Q: What chemical problem does this site pose?

A: The target, a bacterial DUF3850 domain-containing protein, presents a strand edge flanked by loops. A binder has to satisfy exposed backbone hydrogen-bonding groups while accommodating a mixture of greasy and charged side chains. The structures here are computed, and every change in binding is a prediction rather than a measurement.

Q: The target sequence is: MSKTHHLKTDHDMFRAVIAGKKTCEIRFDDRGFKVGDTLILKETLYTGEEMKGSESMPLIYTGYEHMTKIKHILRGPVYGLMEGWVILSI

The starting minibinder, of 88 residues, is: MSKKFTEKDVEKVLKFAKKALEKAKKTGGSLTLQLDKKGKIVIVIGRSPEALERSLPRGGTGLIKIDPNIPPEEIEKAVREFFKLANQ

Structure prediction before any mutation:
Amino acid sequence: MSKTHHLKTDHDMFRAVIAGKKTCEIRFDDRGFKVGDTLILKETLYTGEEMKGSESMPLIYTGYEHMTKIKHILRGPVYGLMEGWVILSI
Amino acid sequence: MSKKFTEKDVEKVLKFAKKALEKAKKTGGSLTLQLDKKGKIVIVIGRSPEALERSLPRGGTGLIKIDPNIPPEEIEKAVREFFKLANQ
């Protein structure tokens, strides 16, 4: 059974995915990603870096989403990718 | 200890809520404020009921919806009502 995962994606990375320029996601796999699973990328208004630089931060979703599927998974540790981290081809 | 929100938090959220509301007006969406299970304040620009449901945290508290046509003088009241619920 395939699963659906919801992932926060900052506006720059979201735009790159929509444009076809960014074809991967780098994530800590705390939920059991598998090939064939669906990803719903949810655009946030501010980047993760901008949110970390602020003491008090609302998480702001723009309401735009993009649905895609996992085609391949590269699992760390390998090539500098740490254990527990994955690169998801989409 | 339970997280308590201060006047500093209210001012920051009000600032961000006003900015998000400007974007919601441009796209015809509403604005929703909620506190998620981890205590993080989440603001969602609701573009459709389906997208809104997927973006809102489940099991959160303090849900307040703000119509994009809200009179400006009522925005602060709505934000403060959210914090009243969030601080319960």
């Amino acid at each position: 059974m395939s699963k659906t995962h919801h992932l926060k994606t900052d506006h720059d990375m979201f735009r790159a995915v929509i444009a076809g320029k960014k074809t991967c996601e780098i994530r800590f796999d705390d939920r059991g990603f598998k090939v064939g699973d669906t990803l719903i990328l949810k655009e946030t208004l501010y980047t993760g870096e901008e949110m970390k630089g602020s003491e008090s931060m609302p998480l702001i979703y723009t309401g735009y989403e993009h649905m895609t599927k996992i085609k391949h998974i590269l699992r760390g540790p390998v090539y500098g990718l740490m254990e527990g981290w994955v690169i998801l081809s989409i | 200890m339970s997280k308590k929100f201060t006047e500093k938090d209210v001012e920051k959220v009000l600032k961000f809520a006003k900015k998000a509301l400007e974007k919601a007006k441009k796209t015809g969406g509403s604005l929703t404020l909620q506190l998620d299970k981890k205590g993080k304040i989440v603001i969602v620009i609701g573009r459709s009921p389906e997208a809104l449901e997927r973006s809102l945290p489940r099991g959160g508290t303090g849900l307040i919806k703000i119509d994009p046509n809200i009179p400006p003088e009522e925005i602060e009241k709505a934000v403060r009502e959210f914090f009243k619920l969030a601080n319960q």

How do they meet?

A: The binder's second strand pairs with the target's Leu59 and Tyr61, with two binder helices alongside. Each round edits the binder and is compared with the incumbent, the best design so far.

Q: What does serine 55 to phenylalanine do, in the second helix?

A: It is predicted to bind better and becomes the incumbent. Serine touches the target's Tyr61 and hydrogen-bonds to Glu65. The ring gives up that bond but lies against Lys42, Tyr61, Gly63 and Glu65, so broader coverage probably outweighs the loss.

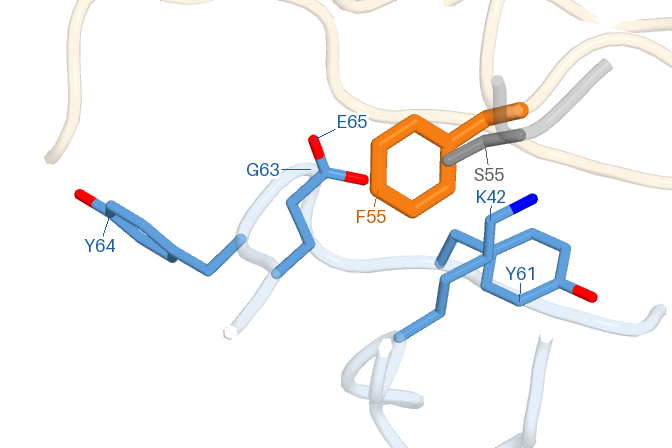
Serine 55 to phenylalanine near the target's Lys42, Tyr61 and Glu65, with the old side chain gray, the new one orange and target residues blue. Each close-up shows one of several predicted models, with close polar atoms joined by dashes; the text goes by what most predictions agree on, which may be fewer bonds.

Q: And phenylalanine 16 to leucine, in the first helix?

A: The prediction is worse binding, so Phe16 stays. Its ring contacts the target's Tyr46, Met57, Pro58 and Ile60. The smaller leucine misses Met57 and adds nothing in exchange, which may explain the decline.

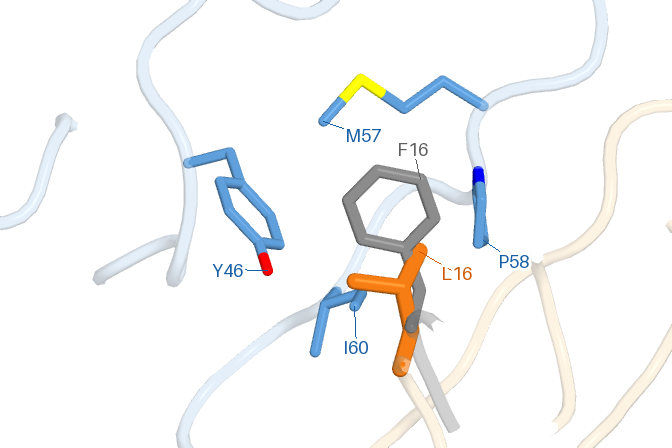
Phenylalanine 16 to leucine beside the target's Tyr46, Met57, Pro58 and Ile60.

Q: What about arginine 47 to threonine, in the loop after the pairing strand?

A: Predicted binding is about the same, and the incumbent stands. Arginine rests against the target's Tyr64, whereas threonine only grazes Gly63. The long side chain's contact seems dispensable.

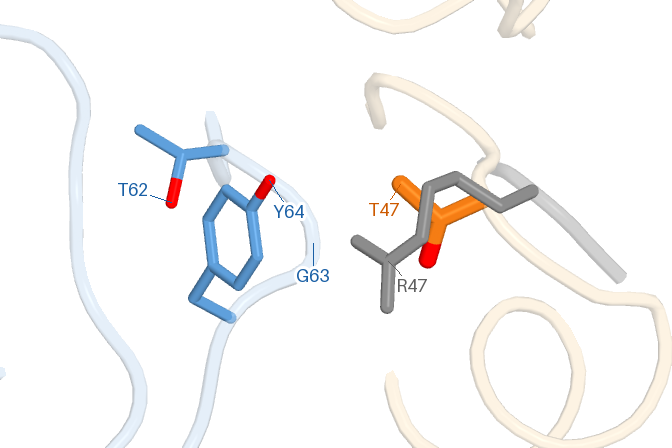
Arginine 47 to threonine near the target's Gly63 and Tyr64.

Q: And arginine 47 to leucine?

A: This is predicted to bind far worse and is dropped. Arginine's contact with the target's Tyr64 gives way to an uncertain docking. Since threonine also loses that contact, the loop may simply need a polar residue.

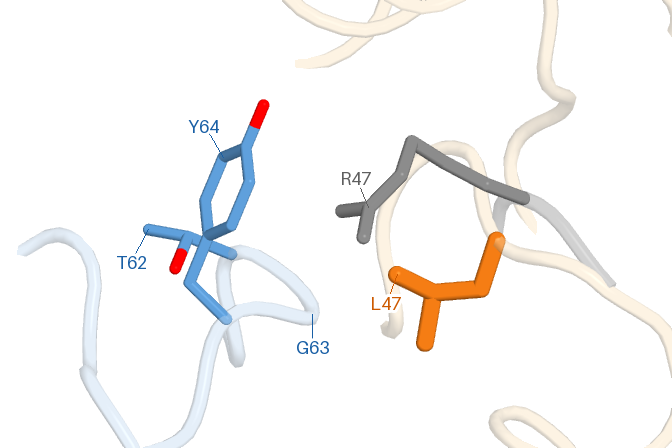
Arginine 47 to leucine near the target's Thr62, Gly63 and Tyr64.

Q: How does alanine 20 to lysine fare, in the first helix?

A: Worse, by prediction, so alanine remains. It just brushes the target's Ile60, and with lysine the binder cannot be placed reliably. A long, charged side chain may be awkward beside that greasy residue.

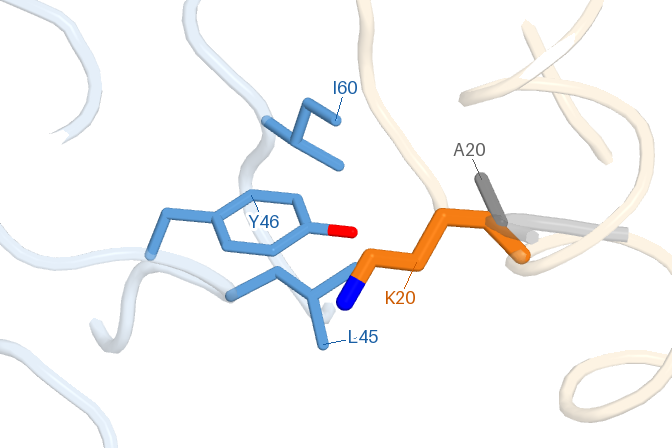
Alanine 20 to lysine, overlaid on the earlier pose, near the target's Leu45, Tyr46 and Ile60.

Q: What follows from valine 44 to alanine, in the pairing strand?

A: The variant is predicted to bind far worse and is set aside. Valine leans on the target's Tyr61, while alanine leaves the arrangement unresolved. Branched valine favors strands, so the edit may cost structural support as well as contact.

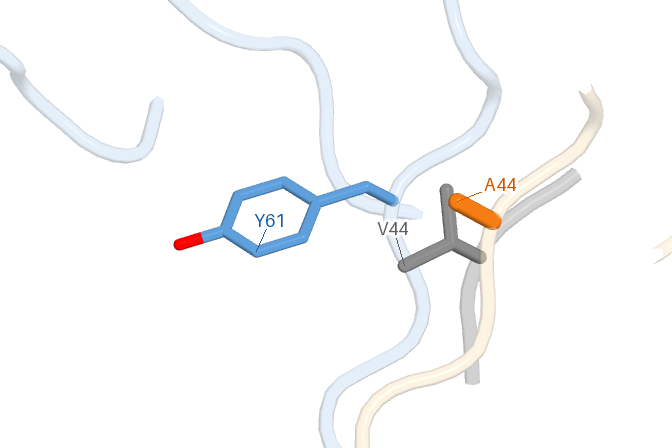
Valine 44 to alanine beside the target's Tyr61.

Q: Back in the first helix, what about phenylalanine 16 to asparagine?

A: Predicted binding hardly changes, and Phe16 is retained. Asparagine loses the target's Met57 and Ile60, keeps Pro58 and Tyr46, and hydrogen-bonds to the latter. Elsewhere, the binder's Lys12 and Ala20 gain contacts while its Lys40 and Ile41 lose some. The new bond, which leucine cannot make, may compensate for the ring.

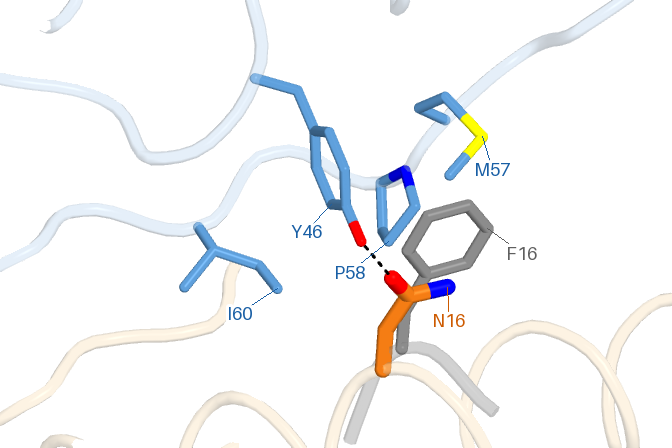
Phenylalanine 16 to asparagine beside the target's Tyr46, Met57, Pro58 and Ile60.

Q: And isoleucine 43 to leucine, in the pairing strand?

A: It is predicted to bind worse, so isoleucine stays. Both make backbone bonds to the target's Leu59 and Tyr61 and touch Ile60, but leucine loses Pro58, even though the binder's Lys12 picks it up. The two are isomers, so branching probably matters.

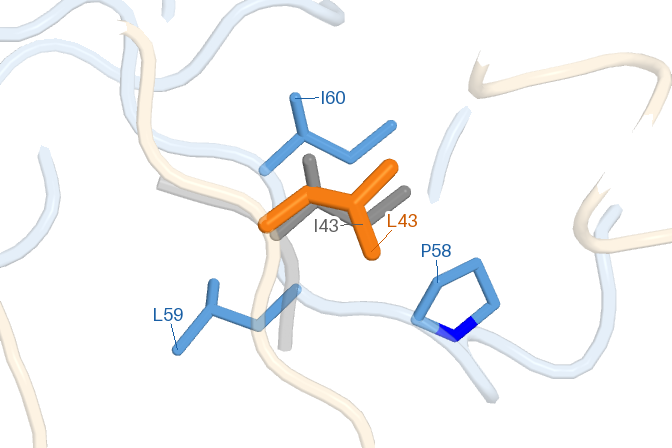
Isoleucine 43 to leucine beside the target's Pro58, Leu59 and Ile60.

Q: What does lysine 23 to tyrosine do, in the first helix?

A: Better binding is predicted, making this the incumbent. Lysine has no lasting partner in the preceding design. Tyrosine settles against the target's Thr62 and Tyr64 and hydrogen-bonds to Arg15, apparently extending the interface.

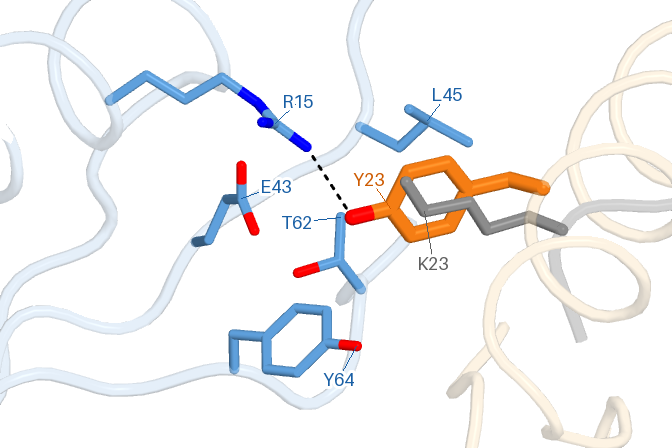
Lysine 23 to tyrosine near the target's Arg15, Thr62 and Tyr64.

Q: A turn along that helix, what about threonine 27 to isoleucine?

A: Predicted binding is far worse, and threonine is kept. It only skims the target's Tyr64, and isoleucine yields no dependable binding arrangement. So light a contact does not explain so large a decline.

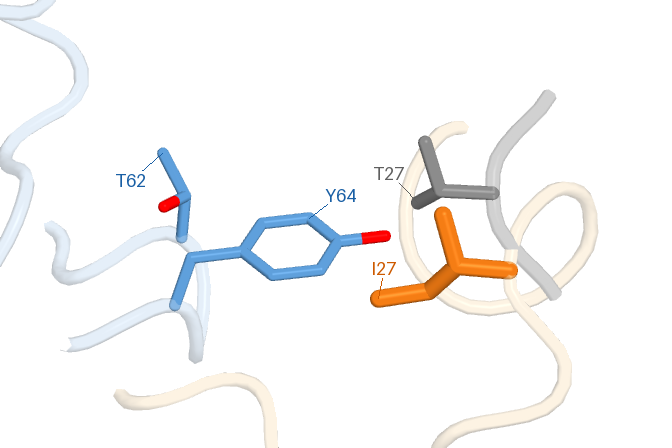
Threonine 27 to isoleucine near the target's Thr62 and Tyr64.

Q: And tyrosine 23 to phenylalanine?

A: The two are predicted to bind about equally, so Tyr23 stays. Removing the hydroxyl loses the bond to the target's Arg15, but the ring keeps Thr62 and Tyr64 and adds Leu45. This suggests the ring supplies most of the benefit.

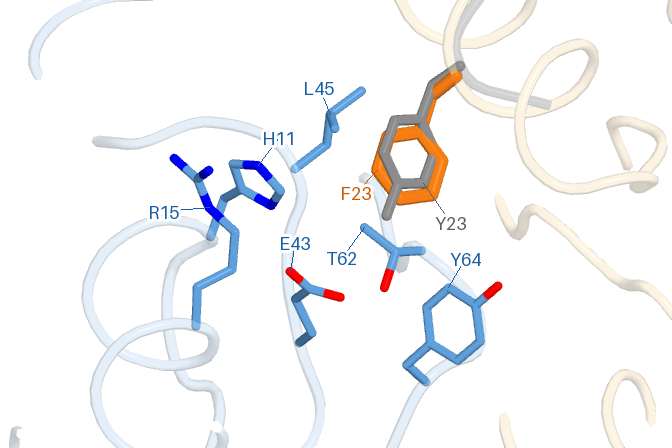
Tyrosine 23 to phenylalanine near the target's Arg15, Leu45, Thr62 and Tyr64.

Q: What comes of alanine 51 to glutamine, in the second helix?

A: A new incumbent, predicted to bind better. Alanine makes no consistent contact, while glutamine reaches the target's Gly63. Glycine has no side chain, so the extra length plausibly covers exposed backbone.

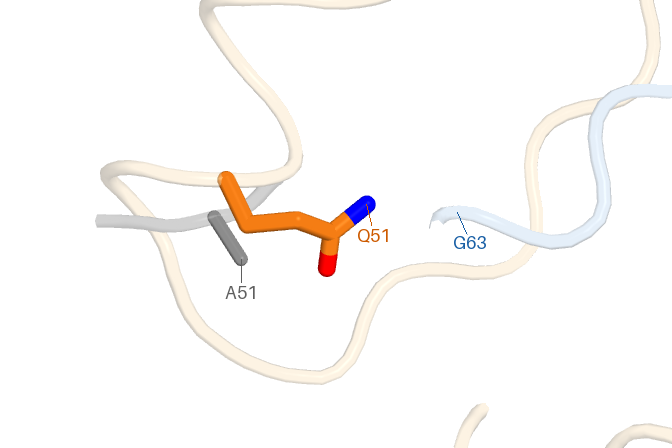
Alanine 51 to glutamine beside the target's Gly63.

Q: What about lysine 12 to valine, in the first helix, together with isoleucine 41 to valine, in the pairing strand?

A: The pair is predicted to bind better and is carried forward. Lys12 only brushes the target's Ser54 and Ser56, whereas Val12 sits against Ser56. Val41 gives up Ser56 but keeps Pro58 and the backbone bond to Leu59. The binder's Ala20 and Arg54 gain contact with the target's Ile60 and Glu65 respectively, while the binder's Val44 leaves Tyr61. Neither edit can be credited alone.

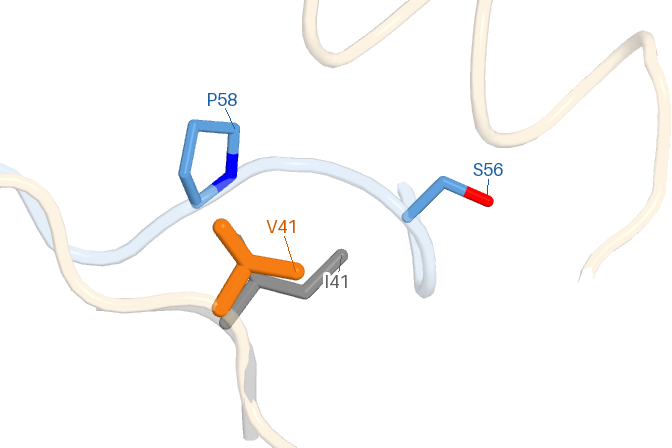
Isoleucine 41 to valine beside the target's Ser56 and Pro58.

Q: And isoleucine 45 to tyrosine, in the same strand?

A: Far worse binding is predicted, so isoleucine remains. It makes a backbone bond to the target's Tyr61 and touches Thr62. With tyrosine the binder's position becomes uncertain, perhaps because the ring crowds the pairing.

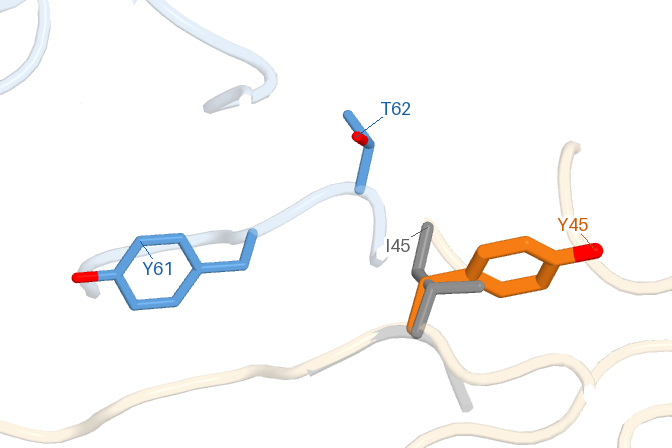
Isoleucine 45 to tyrosine beside the target's Tyr61 and Thr62.

Q: How about aspartate 9 to serine, in the first helix, with phenylalanine 55 to glutamate?

A: Together they are predicted to bind far worse and are discarded. Ser9 loses aspartate's hydrogen bond to the target's Ser56. Glu55 trades the ring's broad contact for a salt bridge to the target's Lys42, but sits near the like-charged Glu65. The binder's Arg54 loses its bond to Lys42 and its packing against Glu65, though the binder's Gln51 gains a bond to Gly63. Repulsion and lost coverage are plausible causes, but the edits are not separated.

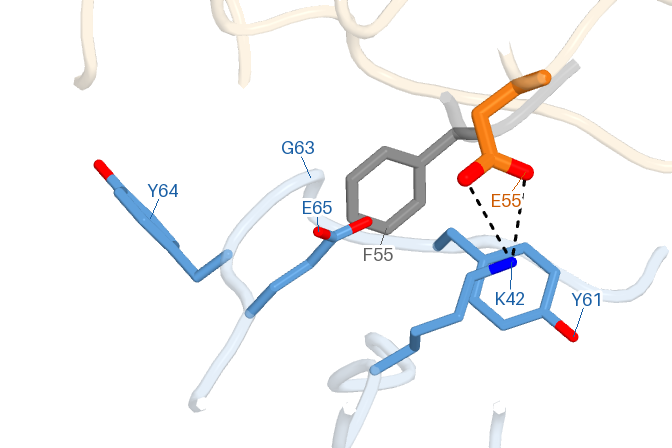
Phenylalanine 55 to glutamate near the target's Lys42, Tyr61 and Glu65.

Q: And aspartate 9 to phenylalanine?

A: Predicted binding stays about level, and Asp9 is kept. The hydrogen bond to the target's Ser56 becomes a packing contact, apparently an even trade.

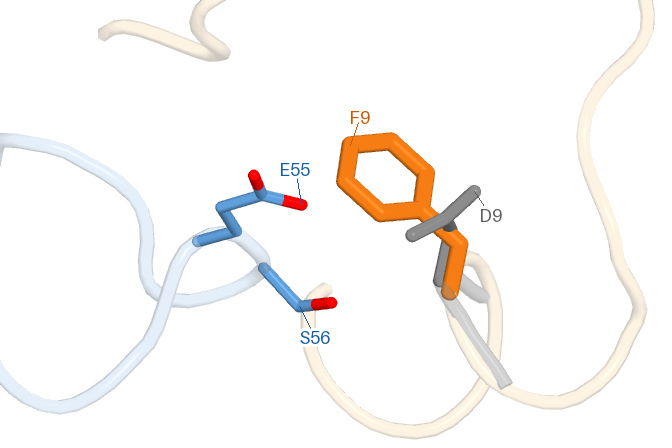
Aspartate 9 to phenylalanine near the target's Glu55 and Ser56.

Q: Which design is best overall?

A: The one carrying Val12, Tyr23, Val41, Gln51 and Phe55, which is predicted to bind far better than the start and has a confidently modelled interface.

Its sequence is: MSKKFTEKDVEVVLKFAKKALEYAKKTGGSLTLQLDKKGKVVIVIGRSPEQLERFLPRGGTGLIKIDPNIPPEEIEKAVREFFKLANQ

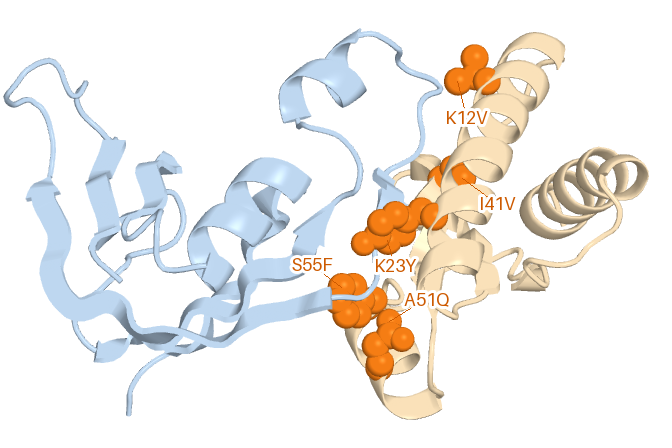
The final complex, with the target pale blue, the binder pale orange and side chains that differ from the start as orange spheres.

Q: What does this target want from a binder?

A: The predictions favor a strand of branched, greasy residues, with binder positions 41, 43 and 45 pairing with the target's Leu59 and Tyr61. They favor aromatic rings on either side: at 55 over the target's Lys42, Tyr61 and Glu65, and at 23 against Thr62 and Tyr64. Binder position 16 suits phenylalanine or a hydrogen-bonding asparagine, and glutamine at 51 covers the target's Gly63. Valines at 12 and 41 are favored as a pair, and the binder's Arg54 keeps a salt bridge to Glu65 throughout the comparison of start and finish.

On the binder, the predictions argue against leucine at 16, 43 or 47, lysine at 20, isoleucine at 27, alanine at 44 and tyrosine at 45. Glutamate at 55 is also suspect, though it appears only alongside serine at 9.